# Designing a minibinder for chromosome segregation protein ParM

Target, ParM (possibly a single domain of it): MRMSTVQKDILLLLYEHSGRGNQAVSFSAISMFTLLNQHRARPVPVTDFRRACHKLLAIGLVEKYRDEQSQKVVFRLSAEGKTSASLLYCR

Starting binder: MSEEQEKRIVRRLIEAVIETLEERGPTSEETRTKYRELLIFREDPELFRYLVDYVFNGPKALESVSPELREAIEGLYAFMEEILFDPDQ

The predicted pose of the binder on its target:
């Protein structure tokens, strides 16, 4: 299974900020986008980011849901996503 | 990250929202009101700076801001999230 660099980076940022899978943490899409671009010389285009998120959702590595309290759409790693991210982290 | 890079990122977010809304056509009055507010924040350098600060620094950026401006900024953030990444899309 080959993933794009943007897809891999999304999995890694979610993994790192969840204490490497030890915490249930979710992020808004804009928060993920700003984190993704934090150390890039050239920002990822918004359309590429949206496409990567949709692909990760489609293959089941990321889950999105509407948080009932805030009514915001948020993203988190699935169980499969935690496994994939852990393998990427170890390299 | 430089202030100019942060501004560029937020401008790209705003432009993506605008493109999405123009593609959809007529929308609710609430959406049209938020769209007009977003355009005001895009064009006013001081308002734009507050929005950029909030996007990158969260609630801390709004500690010294009036309650009215805080609500506007938080509302625009939620609006951009909804338009770009709403689950109904």
């Amino acid at each position: 299974m080959r993933m794009s660099t943007v897809q891999k980076d999304i999995l890694l940022l979610l993994y790192e900020h969840s204490g490497r899978g030890n915490q249930a943490v979710s992020f808004s899409a804009i928060s993920m986008f700003t984190l993704l671009n934090q150390h890039r010389a050239r920002p990822v285009p918004v359309t590429d980011f949206r496409r990567a998120c949709h692909k990760l959702l489609a293959i089941g590595l990321v889950e999105k849901y509407r948080d009932e309290q805030s009514q915001k759409v948020v993203f988190r790693l699935s169980a499969e996503g935690k496994t994939s991210a852990s393998l990427l982290y170890c390299r | 990250m430089s202030e100019e890079q942060e501004k560029r990122i937020v401008r790209r977010l705003i432009e993506a929202v605008i493109e999405t809304l123009e593609e959809r056509g007529p929308t609710s009055e609430e959406t049209r009101t938020k769209y007009r507010e977003l355009l005001i924040f895009r064009e006013d350098p001081e308002l734009f700076r507050y929005l950029v600060d909030y996007v990158f620094n969260g609630p801390k950026a709004l500690e010294s801001v009036s309650p009215e401006l805080r609500e506007a900024i938080e509302g625009l953030y939620a609006f951009m999230e909804e338009i770009l990444f709403d689950p109904d899309q």

All structures and outcomes here are computed predictions, and none has been confirmed by experiment.

## Glu81→Leu

What happens when leucine replaces Glu81 in the binder's helix 4? The substitution is predicted to be very harmful, and the starting design remains the running best. Glutamate hydrogen-bonds to target Ser28 and the backbone of target Ala29 and Ile30. Leucine's side chain cannot, which may explain why the mutant has no reliable placement.

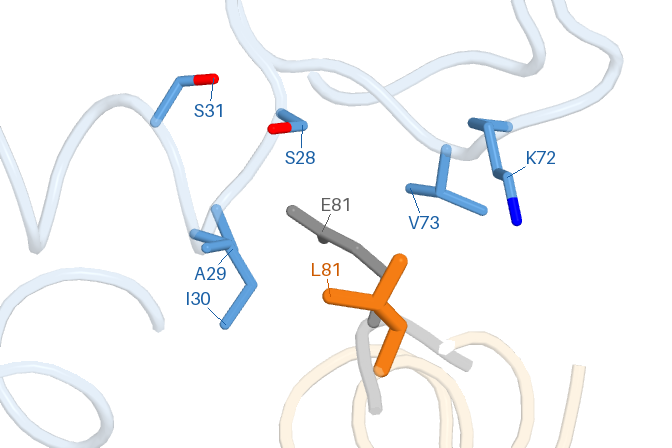
Glu81→Leu near target Ser28, Ala29 and Ile30, with the old side chain gray, the new one orange and target residues blue. These views use one predicted model apiece and draw its polar contacts as dashes; the text follows the consensus of the predictions, so the two can differ.

## Thr20→Ile

How does isoleucine fare at binder position 20, in helix 1? It is predicted to be harmless, but brings no gain and is not kept. Both side chains only graze target Arg50, so the extra hydrophobic surface probably has little to cover.

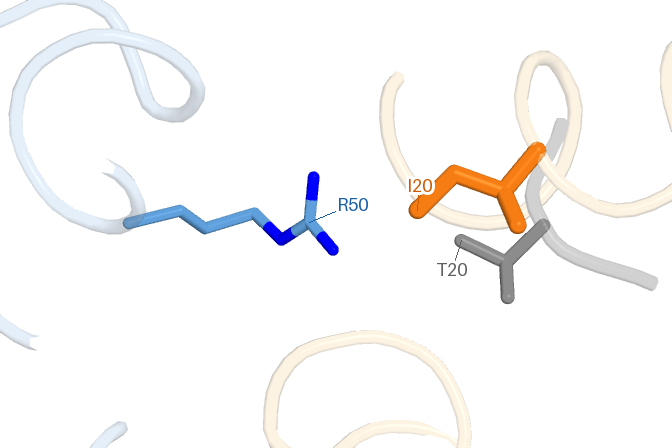
Thr20→Ile beside target Arg50.

## Glu81→His

Can histidine stand in for the binder's Glu81? This mutant is predicted to diminish binding and is dropped. Its position on the target is uncertain. Although histidine is polar, its bulky ring may not fit where glutamate meets the backbone of target Ala29 and Ile30.

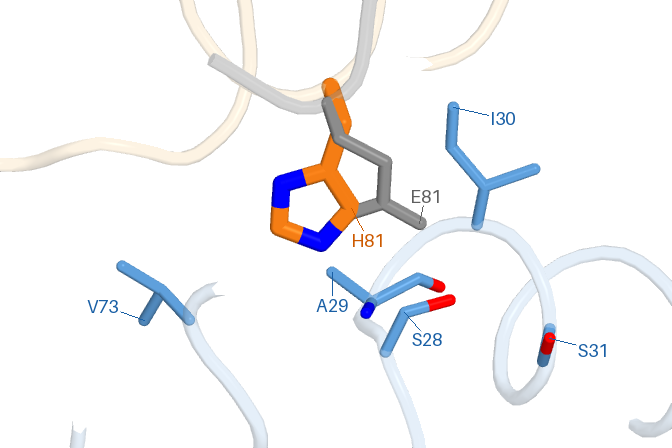
Glu81→His with target Ser28, Ala29 and Ile30.

## Phe85→His

What does histidine do in place of the binder's Phe85, in helix 4? Predicted binding diminishes sharply, so phenylalanine stays. Phe85 rests against target Ala29, Phe49 and Arg50, whereas the mutant finds no convincing arrangement. A polar ring may suit that partly hydrophobic patch poorly.

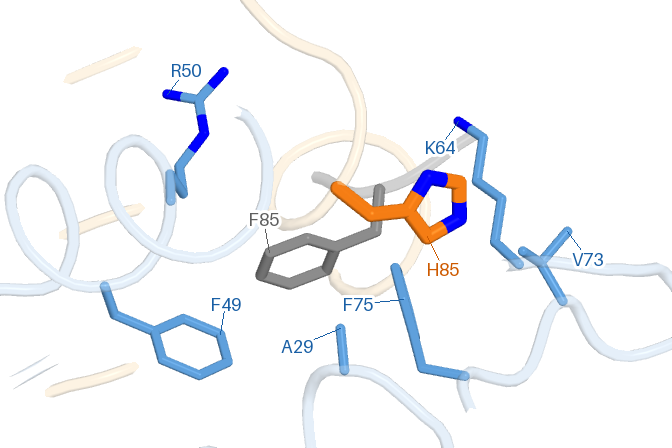
Phe85→His among target Ala29, Phe49 and Arg50.

## Leu13→His

And histidine at the binder's Leu13, in helix 1? It is predicted to be very harmful and is discarded. Leucine lies against target Phe33, and without it the binder cannot be placed reliably. Burying a polar side chain against that aromatic ring is probably costly.

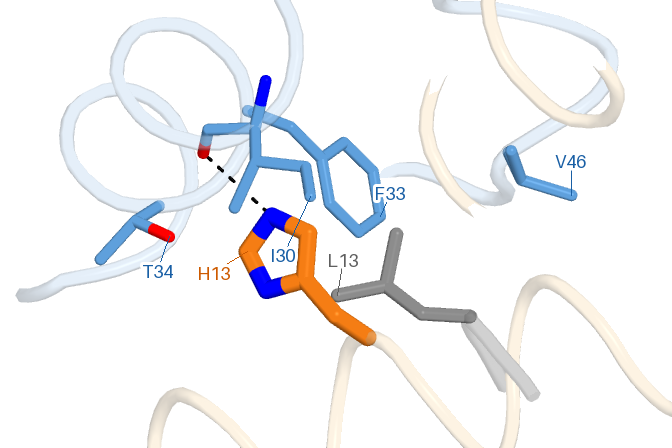
Leu13→His near target Ile30, Phe33 and Val46.

## Glu81→Asn

How does asparagine fare at binder position 81? It is predicted to boost binding, and this mutant becomes the running best. Asparagine gives up the bond to target Ser28 but keeps those to the backbone of target Ala29 and Ile30, suggesting that backbone bonding matters more here than charge.

The binder also shifts. Its Arg12 meets target Pro43 and its Ile83 backbone bonds to target Arg50, while its Ile9 moves from target Phe33 to Thr34.

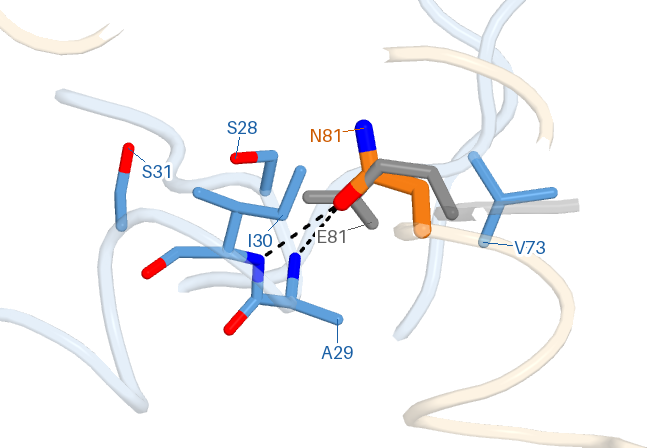
Glu81→Asn with target Ser28, Ala29 and Ile30.

## Phe85→Ser

What if the binder's Phe85 becomes serine? The substitution is predicted to be helpful and is carried forward. In the running best, phenylalanine touches target Cys53, His54, Leu57, Lys64 and Phe75, and has a backbone hydrogen bond with His54.

With serine the binder shifts again, and the residue sits against target Val73 and Phe75, its backbone bonding to target Lys64. Binder Ile9 also regains target Phe33. A small side chain may allow a fit that neither ring does.

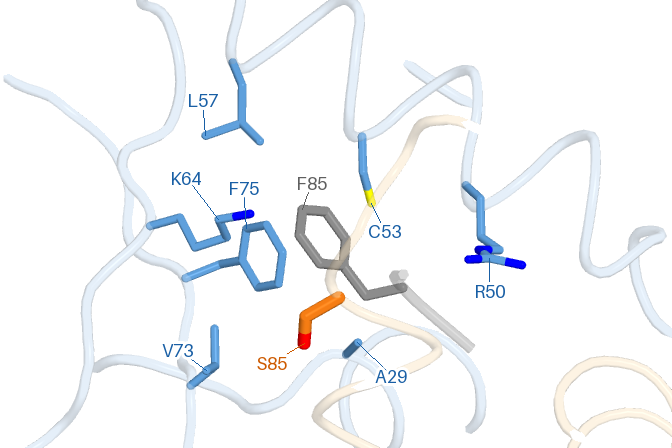
Phe85→Ser among target Lys64, Val73 and Phe75.

## Leu84→Gln

Can glutamine replace Leu84 in the binder's helix 4? It is predicted to diminish binding greatly and is not kept. Leucine only brushes target Ala29, Ile30, Val46 and Arg50, yet the mutant has no dependable placement. Such light contacts hardly explain the loss, though leucine may shield this mostly nonpolar patch or support the binder's fold.

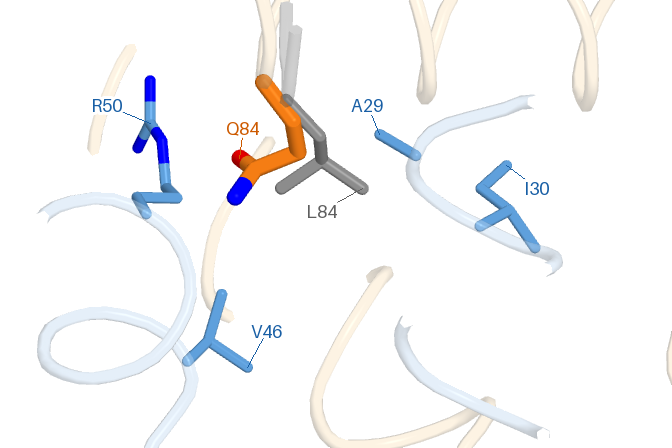
Leu84→Gln, with the mutant superimposed on the earlier design's pose, near target Ala29, Ile30, Val46 and Arg50.

## Arg24→Phe and Pro87→Asn

What follows when the binder's Arg24, in helix 1, becomes phenylalanine and its Pro87, in the tail loop, becomes asparagine? The pair is predicted to be harmful and is dropped. Phenylalanine removes a positive charge near target Arg50 but finds no lasting contact, while asparagine touches target His54 as proline did. These contacts leave the loss unexplained, and neither substitution can be singled out.

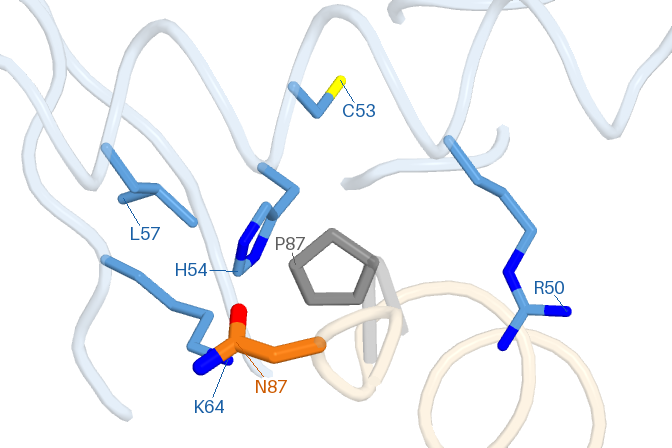
Pro87→Asn near target Arg50, His54 and Lys64.

## Arg8→Glu

What does swapping the binder's Arg8 for glutamate do in helix 1? Predicted binding gets a boost, giving a new running best. Arginine leans on target Pro43, which glutamate scarcely reaches, so packing does not account for the gain. A negative charge might suit the target loop that carries Arg40 and Arg42, but no salt bridge appears.

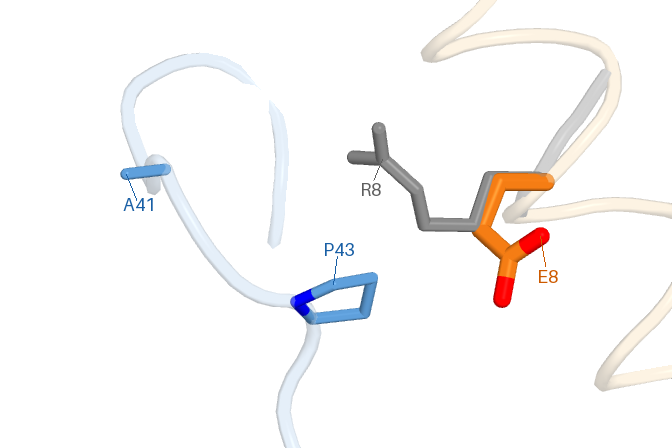
Arg8→Glu beside target Ala41 and Pro43.

## Leu13→Tyr and Met80→Ile

How does the binder fare with tyrosine at position 13 and isoleucine at position 80, in helix 4? Together they are predicted to be very harmful, and neither is kept. Leu13 contacts target Phe33 and Met80 skims target Ile30, but the mutant cannot be placed with confidence. Tyrosine may crowd the site, or branched isoleucine may strain the helix; their effects cannot be separated.

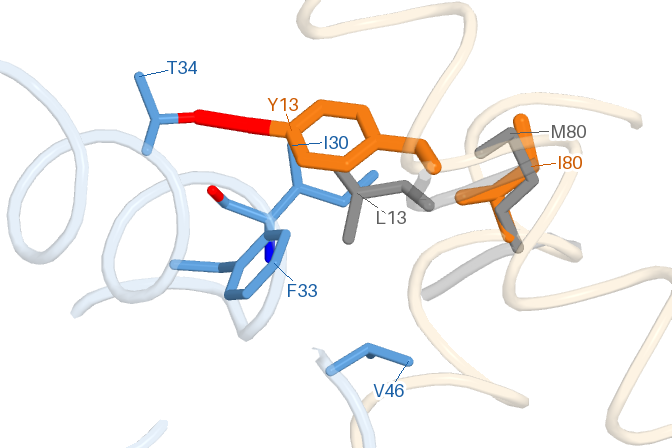
Leu13→Tyr and Met80→Ile with target Ile30, Phe33, Thr34 and Val46.

## Glu82→Gln and Ser85→Asp

What about glutamine for Glu82 and aspartate for Ser85, both in the binder's helix 4? The combination is predicted to diminish binding severely and is set aside. Glu82 forms a salt bridge with target Arg66, and Ser85 nestles against target Val73 and Phe75. The mutant has no trustworthy placement, perhaps because it both removes that bridge and puts a charge against nonpolar side chains.

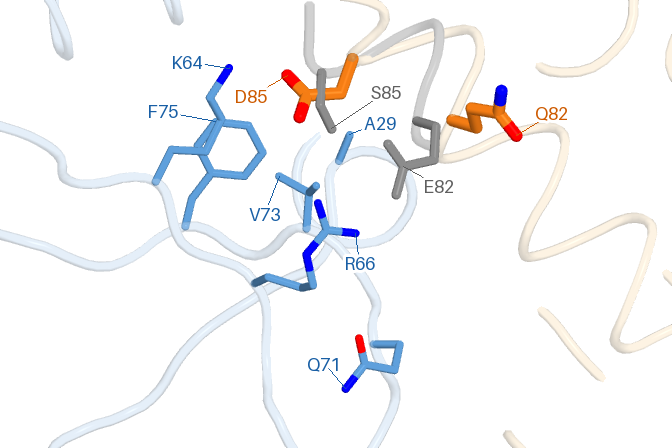
Ser85→Asp and Glu82→Gln near target Lys64, Arg66, Val73 and Phe75.

## Glu15→Leu and Asp86→Glu

What happens with leucine for the binder's Glu15, in helix 1, and glutamate for its Asp86, in the tail? This pair is predicted to be helpful and joins the running best. Position 15 has no stable target contact before or after. Position 86 keeps its backbone bond to target Arg50 but loses one to target His54, along with a salt bridge to target Lys64. Meanwhile, target Ile30 gains contact with binder Met80 and loses it with binder Val55. The contacts offer no clear reason for the gain, and neither substitution alone earns the credit.

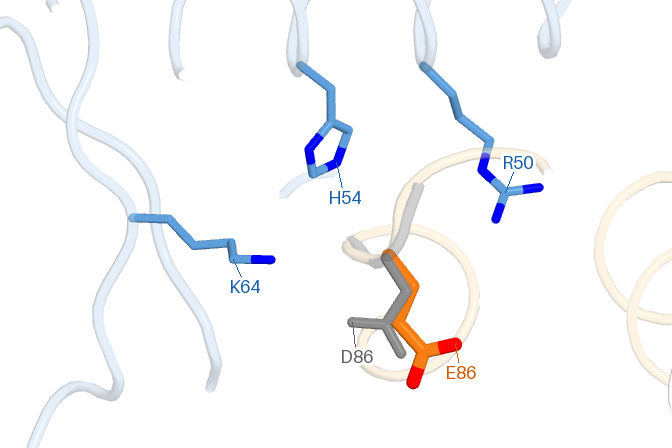
Asp86→Glu with target Arg50, His54 and Lys64.

## Glu82→Lys

How does lysine fare in place of the binder's Glu82? It is predicted to be very harmful, so glutamate stays. The salt bridge to target Arg66 disappears, and lysine finds no stable partner. Repulsion between the two positive side chains probably adds to the cost.

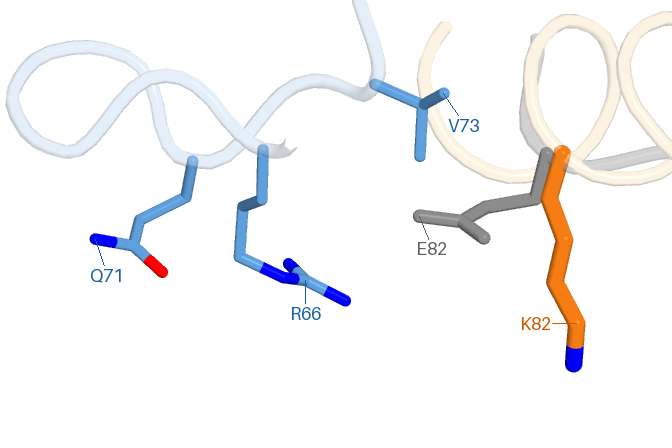
Glu82→Lys near target Arg66, Gln71 and Val73.

## Glu82→Gln

What does glutamine do at binder position 82 on its own? It is predicted to diminish binding, though less than lysine, and is not kept. Glutamine resembles glutamate in shape but only grazes target Arg66. The order of negative, then neutral, then positive suggests that charge is what counts here.

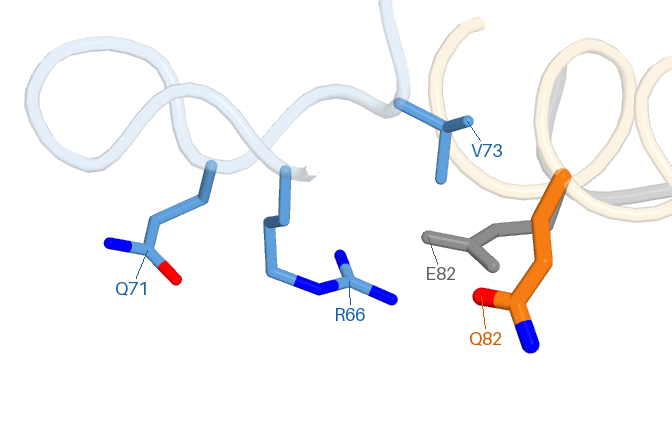
Glu82→Gln near target Arg66, Gln71 and Val73.

## Pro87→Thr

Can threonine take over from Pro87 in the binder's tail? The mutant is predicted to be harmful and is dropped. Proline rests on target His54, whereas threonine only skims target His54, Leu57 and Lys64. Binder Ser85 also loses its backbone bond to that histidine, and binder Asp88 stops packing against target Arg50. Proline's rigidity may hold the tail in position.

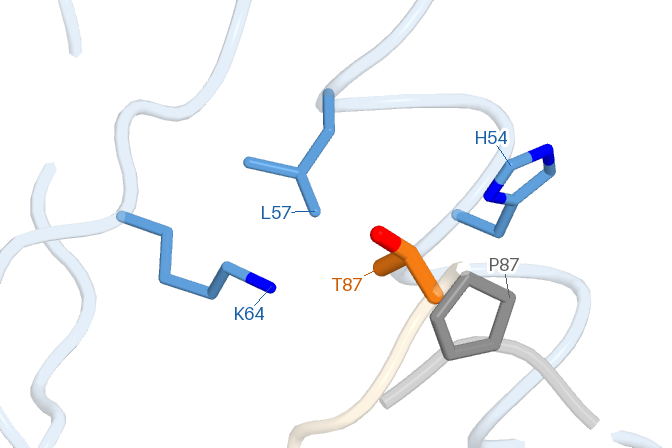
Pro87→Thr beside target His54, Leu57 and Lys64.

## Arg12→Pro

What if proline replaces Arg12 in the binder's helix 1? The substitution is predicted to be harmless, and the running best stays as it is. Arginine lies against target Pro43 and bonds to its backbone, but also sits near positively charged target Arg42. Proline merely brushes target Val46. Relief from repulsion and new packing by binder Ile9, Leu13 and Val55 may offset the lost contacts and proline's usual cost in a helix.

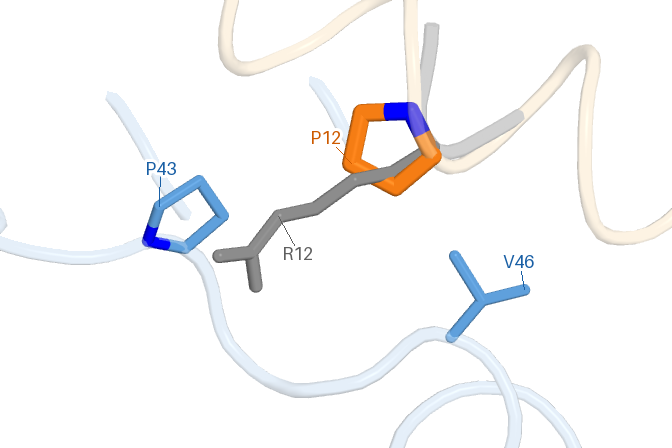
Arg12→Pro with target Pro43 and Val46.

## Glu8→Asp

How does aspartate compare with the binder's Glu8? It is predicted to diminish binding sharply and is discarded. The faint contact with target Pro43 vanishes. So do the hydrogen bonds from binder Arg12 to target Pro43 and from binder Thr20 to target Arg50, and binder Phe56 leaves target Thr34. Negative charge alone is evidently not enough: aspartate is shorter and less suited to helices, and may unsettle helix 1.

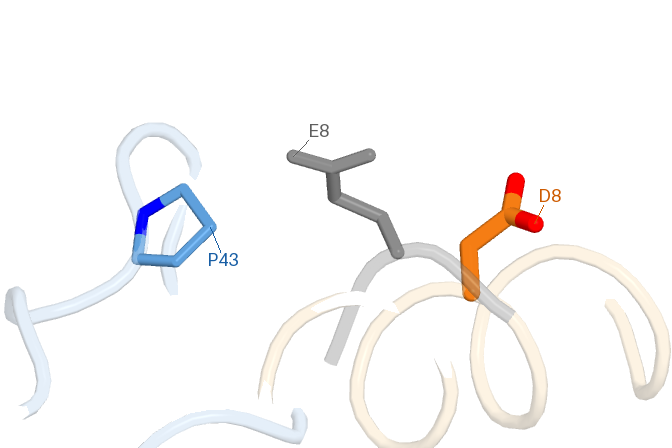
Glu8→Asp beside target Pro43.

## Leu84→Ile and Ser85→Gly

What comes of isoleucine at binder position 84 with glycine at 85? The pair is predicted to be very harmful and is not kept. Where leucine made only light contact, isoleucine packs against target Ala29 and Phe49 and bonds through its backbone to target Arg50. Glycine, however, loses serine's backbone bonds to target His54 and Lys64 and most of its packing, and binder Arg12 and Thr20 lose their hydrogen bonds. Glycine may loosen the end of helix 4, although either substitution could be responsible.

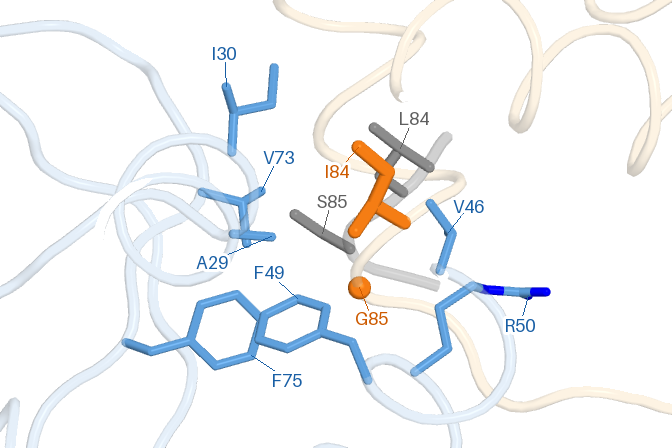
Ser85→Gly and Leu84→Ile among target Ala29, Phe49, Arg50, Val73 and Phe75.

## The resulting design and what ParM wants

The best design overall carries Arg8→Glu, Glu15→Leu, Glu81→Asn, Phe85→Ser and Asp86→Glu. It is predicted to bind far better than the starting binder, and its interface is modelled with confidence.

Final binder: MSEEQEKEIVRRLILAVIETLEERGPTSEETRTKYRELLIFREDPELFRYLVDYVFNGPKALESVSPELREAIEGLYAFMNEILSEPDQ

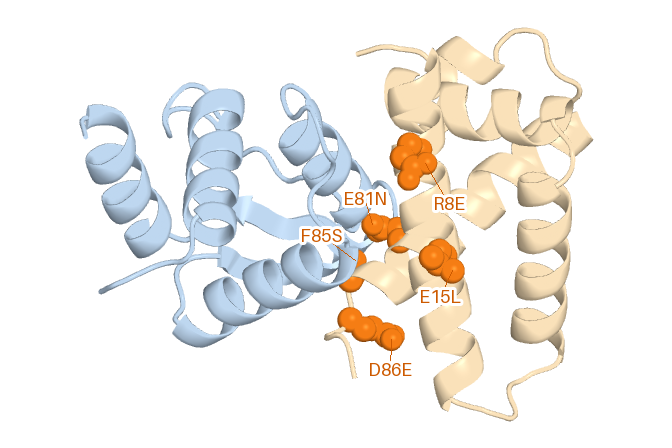
The whole final complex, with the target pale blue, the binder pale orange and side chains that differ from the start as orange spheres.

The predictions favor specific polar contacts along the binder's helix 4. Position 81 does best with a compact amide, which in the final design bonds to the backbone of target Ala29 and Val73. Position 82 calls for a negative charge facing target Arg66, and position 85 for a small, neutral serine against target Val73 and Phe75. In the tail, proline is preferred at position 87, on target His54.

They also favor keeping the binder's Leu13 against target Phe33 and its Leu84 near target Ile30. The binder's Ile9, Ala16, Phe56 and Tyr77 add packing, though no alternatives were tried. Glutamate is the preferred residue at binder position 8, while positions 12 and 20 each tolerate the one substitution tested.

On the binder, the predictions argue against leucine or histidine at 81, a neutral or positive residue at 82, histidine at 13 or 85, glutamine at 84, threonine at 87 and aspartate at 8. As positions 8 and 84 show, a residue that hardly meets the target can still matter greatly to predicted binding.